# Mutating a minibinder against an ImmA/IrrE family metallo-endopeptidase

The target is an ImmA/IrrE family metallo-endopeptidase from Oscillospiraceae.

Target sequence: MLGISCSEIRKKVRRLVSRYKTSDPSELCRCMDIILCEADFGNSETAIKAMTMTVSRVSCIQYSRTLPDVVRHFIIAHELGHAVLHRRNHIDTGFFDDVSVTEREANLFAAELLFGESRELYEKMKNSEGSLFQFAAEYKVPYELLAYKIEIMKDEGYDVPELPYRPDSRFLGGNLWNEKCCNCG

Starting binder: SSEPKKILKKLKKVLEEKLKEAKDESVREKVKIYIPVVQELIKEIPESETAVTFARELFDTMVRSVNQ

Modelled complex:
């Protein structure tokens, strides 16, 4: 079994943020000498959204130019998780080669990076009168990503709410813009 | 070794020639994915020593991958 624990992922994220003094995924790529490139993969349902390639410990993340800015931010964090956690010589480890275990780990990495430290988040959640859906909207992230952060908080021993359903590990792999943002329209 | 784009352009040519020759459908599908990936890298890859190292290693890795 090759799974990486929530505790190990949390520690890796906290170490990176402490070392480089930023939680911004694009800035972390710059600091870590990870090549970050925009790409035009088209808009079809099967089009590549993002990729991570690591060869001889040099990583390159490509992200689709058609991604909305908000989605782009989170997808770069997810791909950074692959570059940090899944450091074997490989190509197409993004959405093409992933098994559900590695996608889950990349989502946990992204959730920890983007939501920050659990103690601070927990205090905000205790002081909030809104639902978890409303809280996720405040942070401008999909509810599914908050669900991964709650899993980390439970692992740390925080008394956080139970989720009404478990998130799909592939939730960032689809056309999130059309499915999530167009619910209103 | 100053231009990662030159390396990637050579890689693209090798992949395009492989697509003409390959009969194995799994190899053909791999090459069809690799070509647009490499083409977009040519457009955007920075001119750094890290990028040169990446381009060289990618060339070797992709060529090995499609020749198996």

All structures and binding changes here are computed predictions, and none has been measured.

## S65Q

Taken on its own, S65Q is predicted to favor binding. Ser65, in the binder's third helix, has no consistent partner on the target, whereas the longer glutamine just grazes the target's Ile91. The extra reach may be what helps, though such a light touch is thin evidence for a mechanism. This mutant becomes the reference, the design that subsequent mutants are built on and compared with.

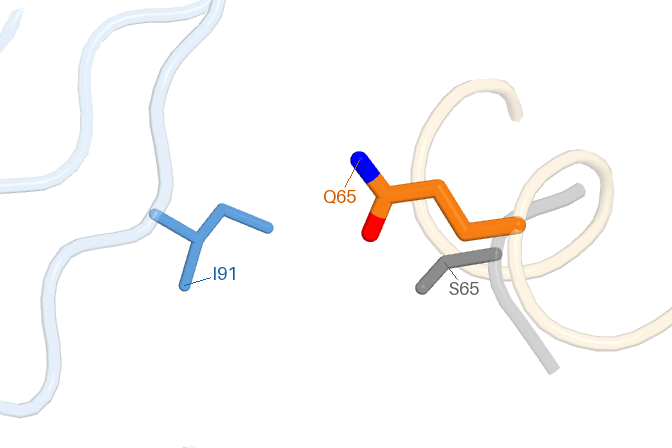
S65Q beside the target's Ile91, with the old side chain in gray, the new one in orange and target residues in blue. These views use one predicted model apiece and draw its polar contacts as dashes; the description keeps to bonds found in a majority of the models.

## F54Q

The predicted effect of F54Q is strongly unfavorable. Phe54, in the binder's third helix, nestles among the target's Ile35, Met53, Val55, Val58 and Cys60, a hydrophobic patch formed by strand residues. With glutamine there, the binder cannot be placed reliably. A polar amide is probably a poor substitute for the ring, since it covers less greasy surface and needs hydrogen-bond partners that these side chains hardly offer. Phe54 stays.

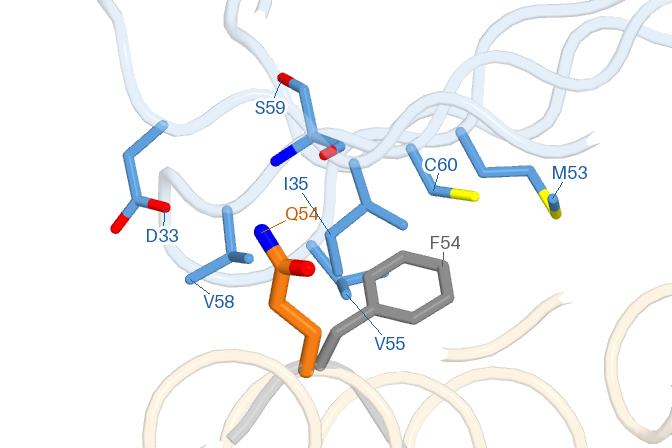
F54Q, laid onto the earlier design's pose, with the target's Ile35, Met53, Val55, Val58 and Cys60.

## E40F

With E40F, the binder is likely much looser than the reference, according to the prediction. Glu40, in the binder's second helix, lies against the target's Ala39, Asp40 and Phe41 and hydrogen bonds to the backbone of that Asp40. Phenylalanine has no side-chain group to make this bond, and the mutant yields no trustworthy bound arrangement. Having an aromatic neighbor on the target is apparently not enough to make a ring welcome.

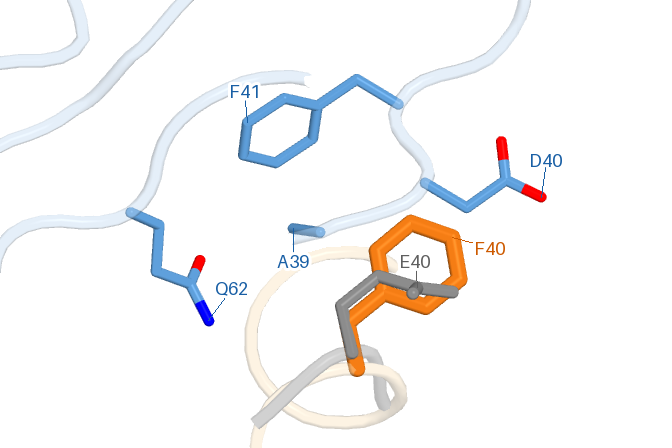
E40F near the target's Ala39, Asp40, Phe41 and Gln62.

## E40R

When E40R is introduced into the reference, predicted binding is greatly weakened. It is tempting to put a positive charge near the target's Asp40, but the binder's glutamate bonds to that residue's backbone. A carboxylate accepts hydrogen bonds while arginine donates them, so the swap plausibly removes the chemistry this spot needs. The mutant's placement is too uncertain to say where the arginine goes.

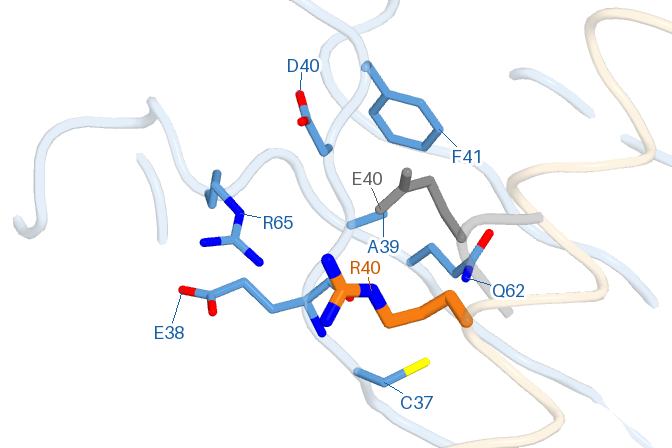
E40R with the target's Glu38, Ala39, Asp40, Phe41 and Arg65.

## E40D

By itself, E40D appears to disfavor binding heavily in the model. Aspartate keeps the charge and the carboxylate but is one methylene shorter, and even this modest change leaves the complex without a dependable geometry. I would infer that reach matters along with chemistry: glutamate may be the right length to meet the target's backbone while the rest of the helix stays seated. The reference keeps Glu40.

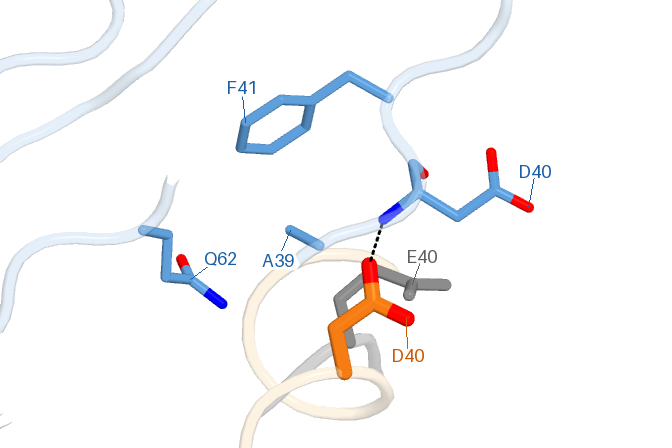
E40D alongside the target's Ala39, Asp40, Phe41 and Gln62.

## P46V

For P46V, the computed effect on binding is very unfavorable. Pro46 sits in the loop between the binder's second and third helices and rests against the target's Ile35. Valine is also small and hydrophobic, yet the mutant has no convincing docked position. Proline restricts the backbone in a way valine cannot, so it may be shaping the loop as well as touching the target. The mutation is dropped.

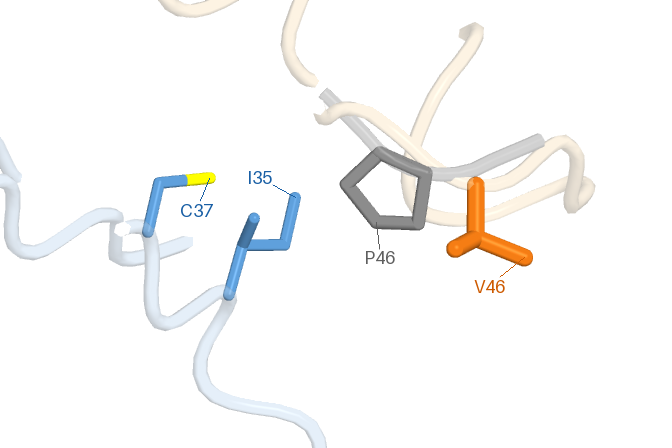
P46V next to the target's Ile35 and Cys37.

## E44M

The E44M mutant is expected to bind more loosely than the reference. Glu44, toward the end of the binder's second helix, leans on the target's Cys37. Methionine might seem a natural neighbor for cysteine, but the resulting complex is too uncertain to read contacts from. All we can say is that a long, nonpolar side chain does not help here.

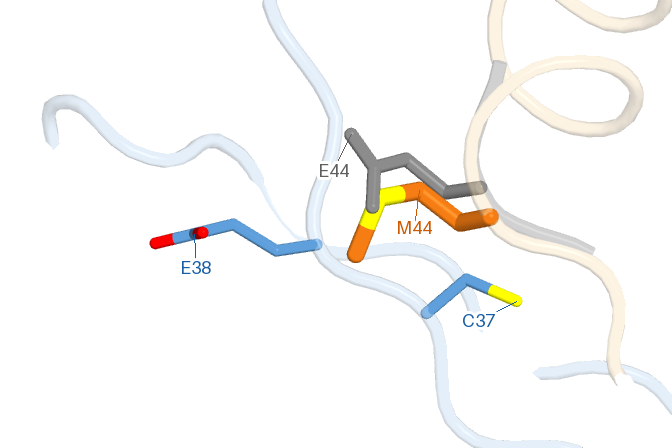
E44M by the target's Cys37 and Glu38.

## E40K

Putting E40K into the reference sharply weakens predicted binding. Lysine cannot accept the hydrogen bond that the binder's Glu40 appears to take from the target's backbone, and no reliable pose emerges. Together with the arginine result, this suggests that the charge on the target's Asp40 is a poor guide to what belongs opposite it. Glu40 is retained.

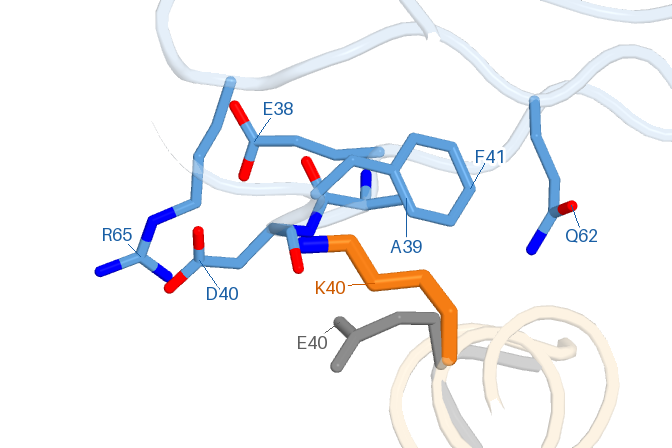
E40K, laid onto the earlier design's pose, near the target's Glu38, Ala39, Asp40 and Phe41.

## L41F

As a single change, L41F is predicted to disfavor binding severely. In the reference, Leu41 of the binder's second helix fits against the target's Met53 and Gln62. Phenylalanine preserves the hydrophobic character, but the model no longer settles on a binding arrangement. A larger, flat ring may simply not fit the space that leucine fills, so Leu41 remains.

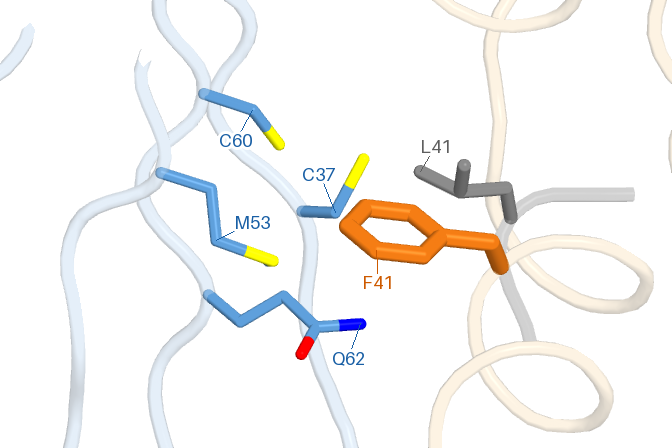
L41F among the target's Cys37, Met53, Cys60 and Gln62.

## E44T

The modelled effect of E44T is favorable. Where the binder's Glu44 rested on the target's Cys37, threonine hydrogen bonds to the backbone of the target's Glu38. Elsewhere, the binder's Met62 loses contact with the target's Ile91, but the net result is still a gain.

A short side chain with a hydroxyl is well suited to an exposed strand backbone. That would also explain why methionine, which also removes the negative charge but has no hydroxyl, brings no benefit. The reference is now S65Q+E44T.

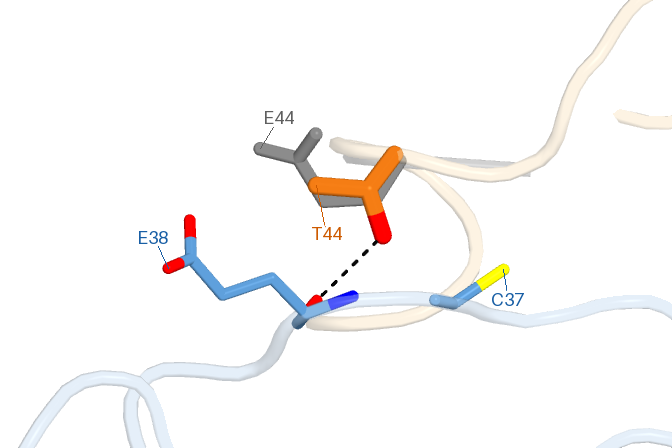
E44T facing the target's Cys37 and Glu38.

## T61E

T61E gives a binder that is predicted to be tighter than the reference. Thr61, in the binder's third helix, touches the target's Val55 and Ile91, while the glutamate keeps only the Val55 contact. These contacts do not explain the gain. Glutamate is generally more comfortable in a helix than the beta-branched threonine, which could contribute, but that is a guess. T61E is carried forward.

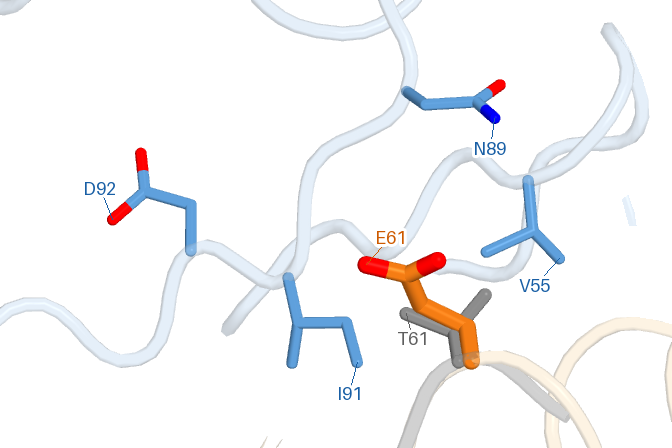
T61E with the target's Val55, Asn89, Ile91 and Asp92.

## K30W

Once K30W is added to the reference, predicted binding improves. Lys30, in the binder's second helix, lies against the target's Phe96, whereas tryptophan meets Cys184, in a helix near the target's C-terminus. Farther along the binder, Glu61 picks up the target's Ile91 and Gln65 picks up its Asp92.

The broad indole offers more nonpolar surface than lysine, though the benefit could also come from the third helix settling differently. The reference becomes S65Q+E44T+T61E+K30W.

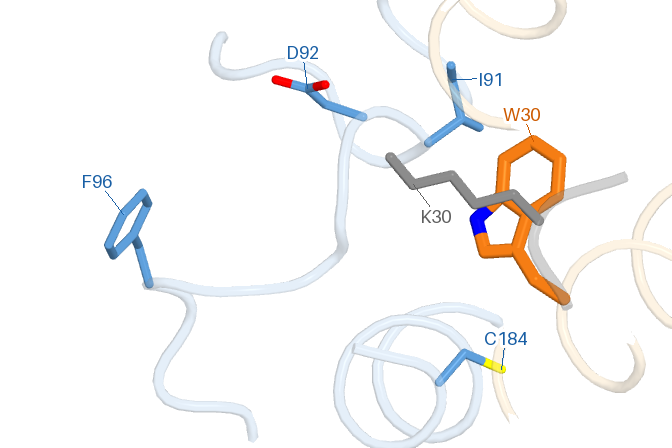
K30W with the target's Ile91, Asp92, Phe96 and Cys184.

## T50E

Considered alone, T50E appears to disfavor binding in the prediction. Thr50, early in the binder's third helix, hydrogen bonds to the target's Asp33 and sits against both Asp33 and Ile35. Glutamate keeps those neighbors but loses the bond and brings its own negative charge close to Asp33. The binder's Gln65 also slips away from the target's Asp92. Trading a hydrogen-bond donor for a repelling charge is the likely cost, and Thr50 stays.

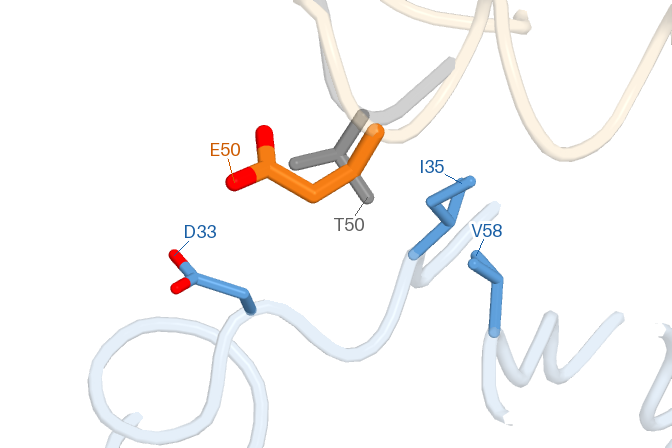
T50E near the target's Asp33, Ile35 and Val58.

## V37I

The computed effect of V37I is roughly neutral. Val37, in the binder's second helix, contacts the target's Met51 and Met53, and its backbone hydrogen bonds to the target's Gln62. Isoleucine preserves all of this and also reaches the target's Ile48, while the binder's Gln65 loses the target's Asp92. There seems to be room for another methylene, but an added contact need not bring a net gain. The reference keeps valine.

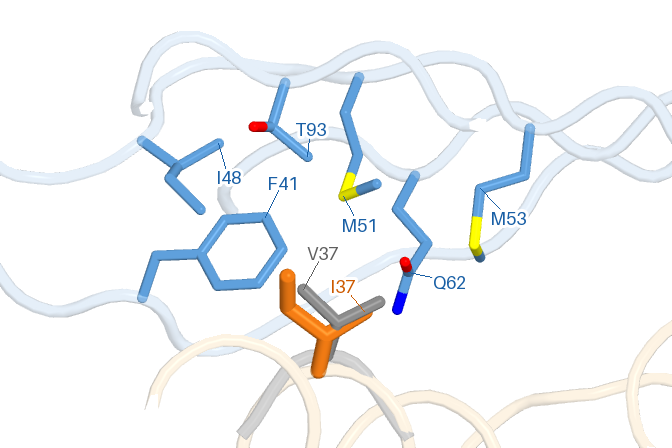
V37I among the target's Ile48, Met51, Met53 and Gln62.

## E61K

With E61K, the binder is expected to be about on par with the reference. The binder's Glu61 touches the target's Val55 and Ile91 and sits close to the like-charged Asp92. Lysine keeps both hydrophobic contacts and forms a salt bridge with Asp92.

That looks like an upgrade, but exposed salt bridges often earn little because water competes for both charges. Since glutamate and lysine fare alike, and glutamate beats threonine, a long, helix-friendly side chain may matter more than the sign of its charge. Glu61 remains.

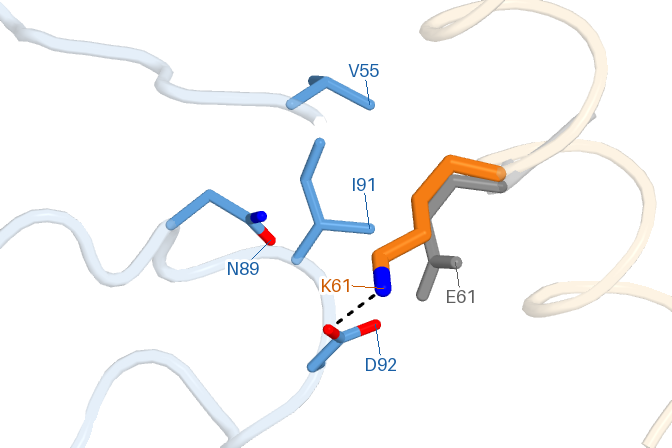
E61K beside the target's Val55, Ile91 and Asp92.

## F54V

When F54V goes into the reference, modelled binding is much weaker. Valine still touches the target's Met53, Val58 and Cys60 but no longer reaches Ile35 or Val55. The surrounding interface shifts too: the binder's Tyr34, Leu41 and Thr44 gain the target's Thr93, Cys60 and Cys37, respectively, while Gln65 loses Asp92.

The new contacts do not make up the deficit. Read alongside F54Q, this suggests that the patch needs a side chain that is both hydrophobic and large. Phe54 is kept.

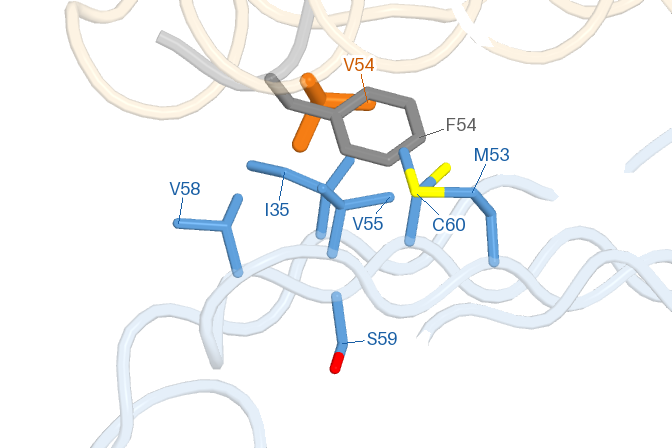
F54V against the target's Ile35, Met53, Val55, Val58 and Cys60.

## E40D in the updated reference

Taken alone in this background, E40D is again predicted to disfavor binding, though less drastically than before. This time the contacts can be read. The binder's new aspartate still touches the target's Ala39 and Asp40 and keeps the backbone hydrogen bond, but it no longer meets Phe41. The binder's Val37 also loses its backbone bond to the target's Gln62.

One reading is that the shorter side chain holds its own bond at the expense of how the helix sits. The mutations adopted since the earlier attempt may cushion the change, but Glu40 is still preferred.

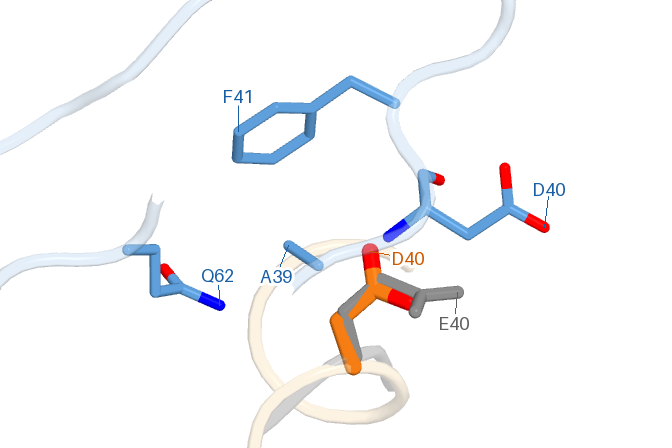
E40D in the updated reference, with the target's Ala39, Asp40, Phe41 and Gln62.

## The resulting design

The best design overall carries K30W+E44T+T61E+S65Q. It is predicted to bind far better than the starting binder, and its interface is modelled with confidence.

Final binder: SSEPKKILKKLKKVLEEKLKEAKDESVREWVKIYIPVVQELIKTIPESETAVTFARELFDEMVRQVNQ

In this complex, the binder's Gln65 hydrogen bonds to the target's Asp92, and Met62 is back against the target's Ile91. Near Trp30, the binder's Ile33 and Tyr34 touch the target's Lys180 and Trp177, respectively.

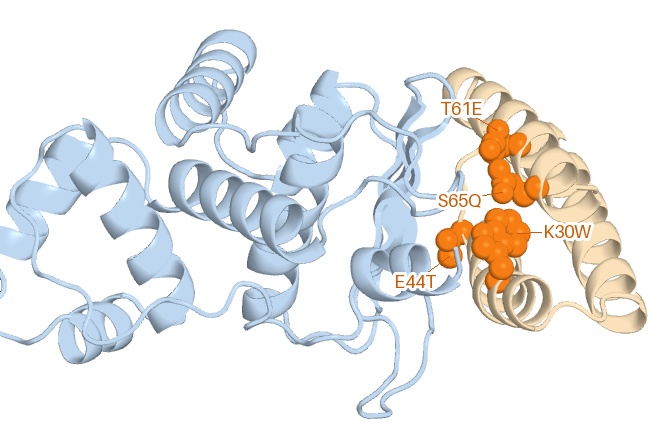
The whole final complex, with the target in pale blue, the binder in pale orange and the side chains that differ from the start as orange spheres.

## What this target wants from a binder

The predictions favor a large hydrophobic anchor, Phe54, on the target's patch of Ile35, Met53, Val55, Val58 and Cys60. Around it, they favor Pro46 against the target's Ile35, Leu41 by its Gln62, and valine or isoleucine at binder position 37 over its Met51 and Met53.

The favored polar contacts are specific. The binder's Glu40 and Thr44 bond to the target's backbone at Asp40 and Glu38, and Thr50 bonds to the target's Asp33. Toward the ends of the interface, the predictions prefer tryptophan at binder position 30, glutamine at 65 and a long side chain at 61, where either charge serves.

They argue against a small or polar residue at binder position 54, a ring at 41, methionine at 44, valine in place of Pro46, and an acid at 50 facing the target's Asp33. At binder position 40, every replacement tried is predicted to weaken binding, even aspartate, so glutamate is the one to keep.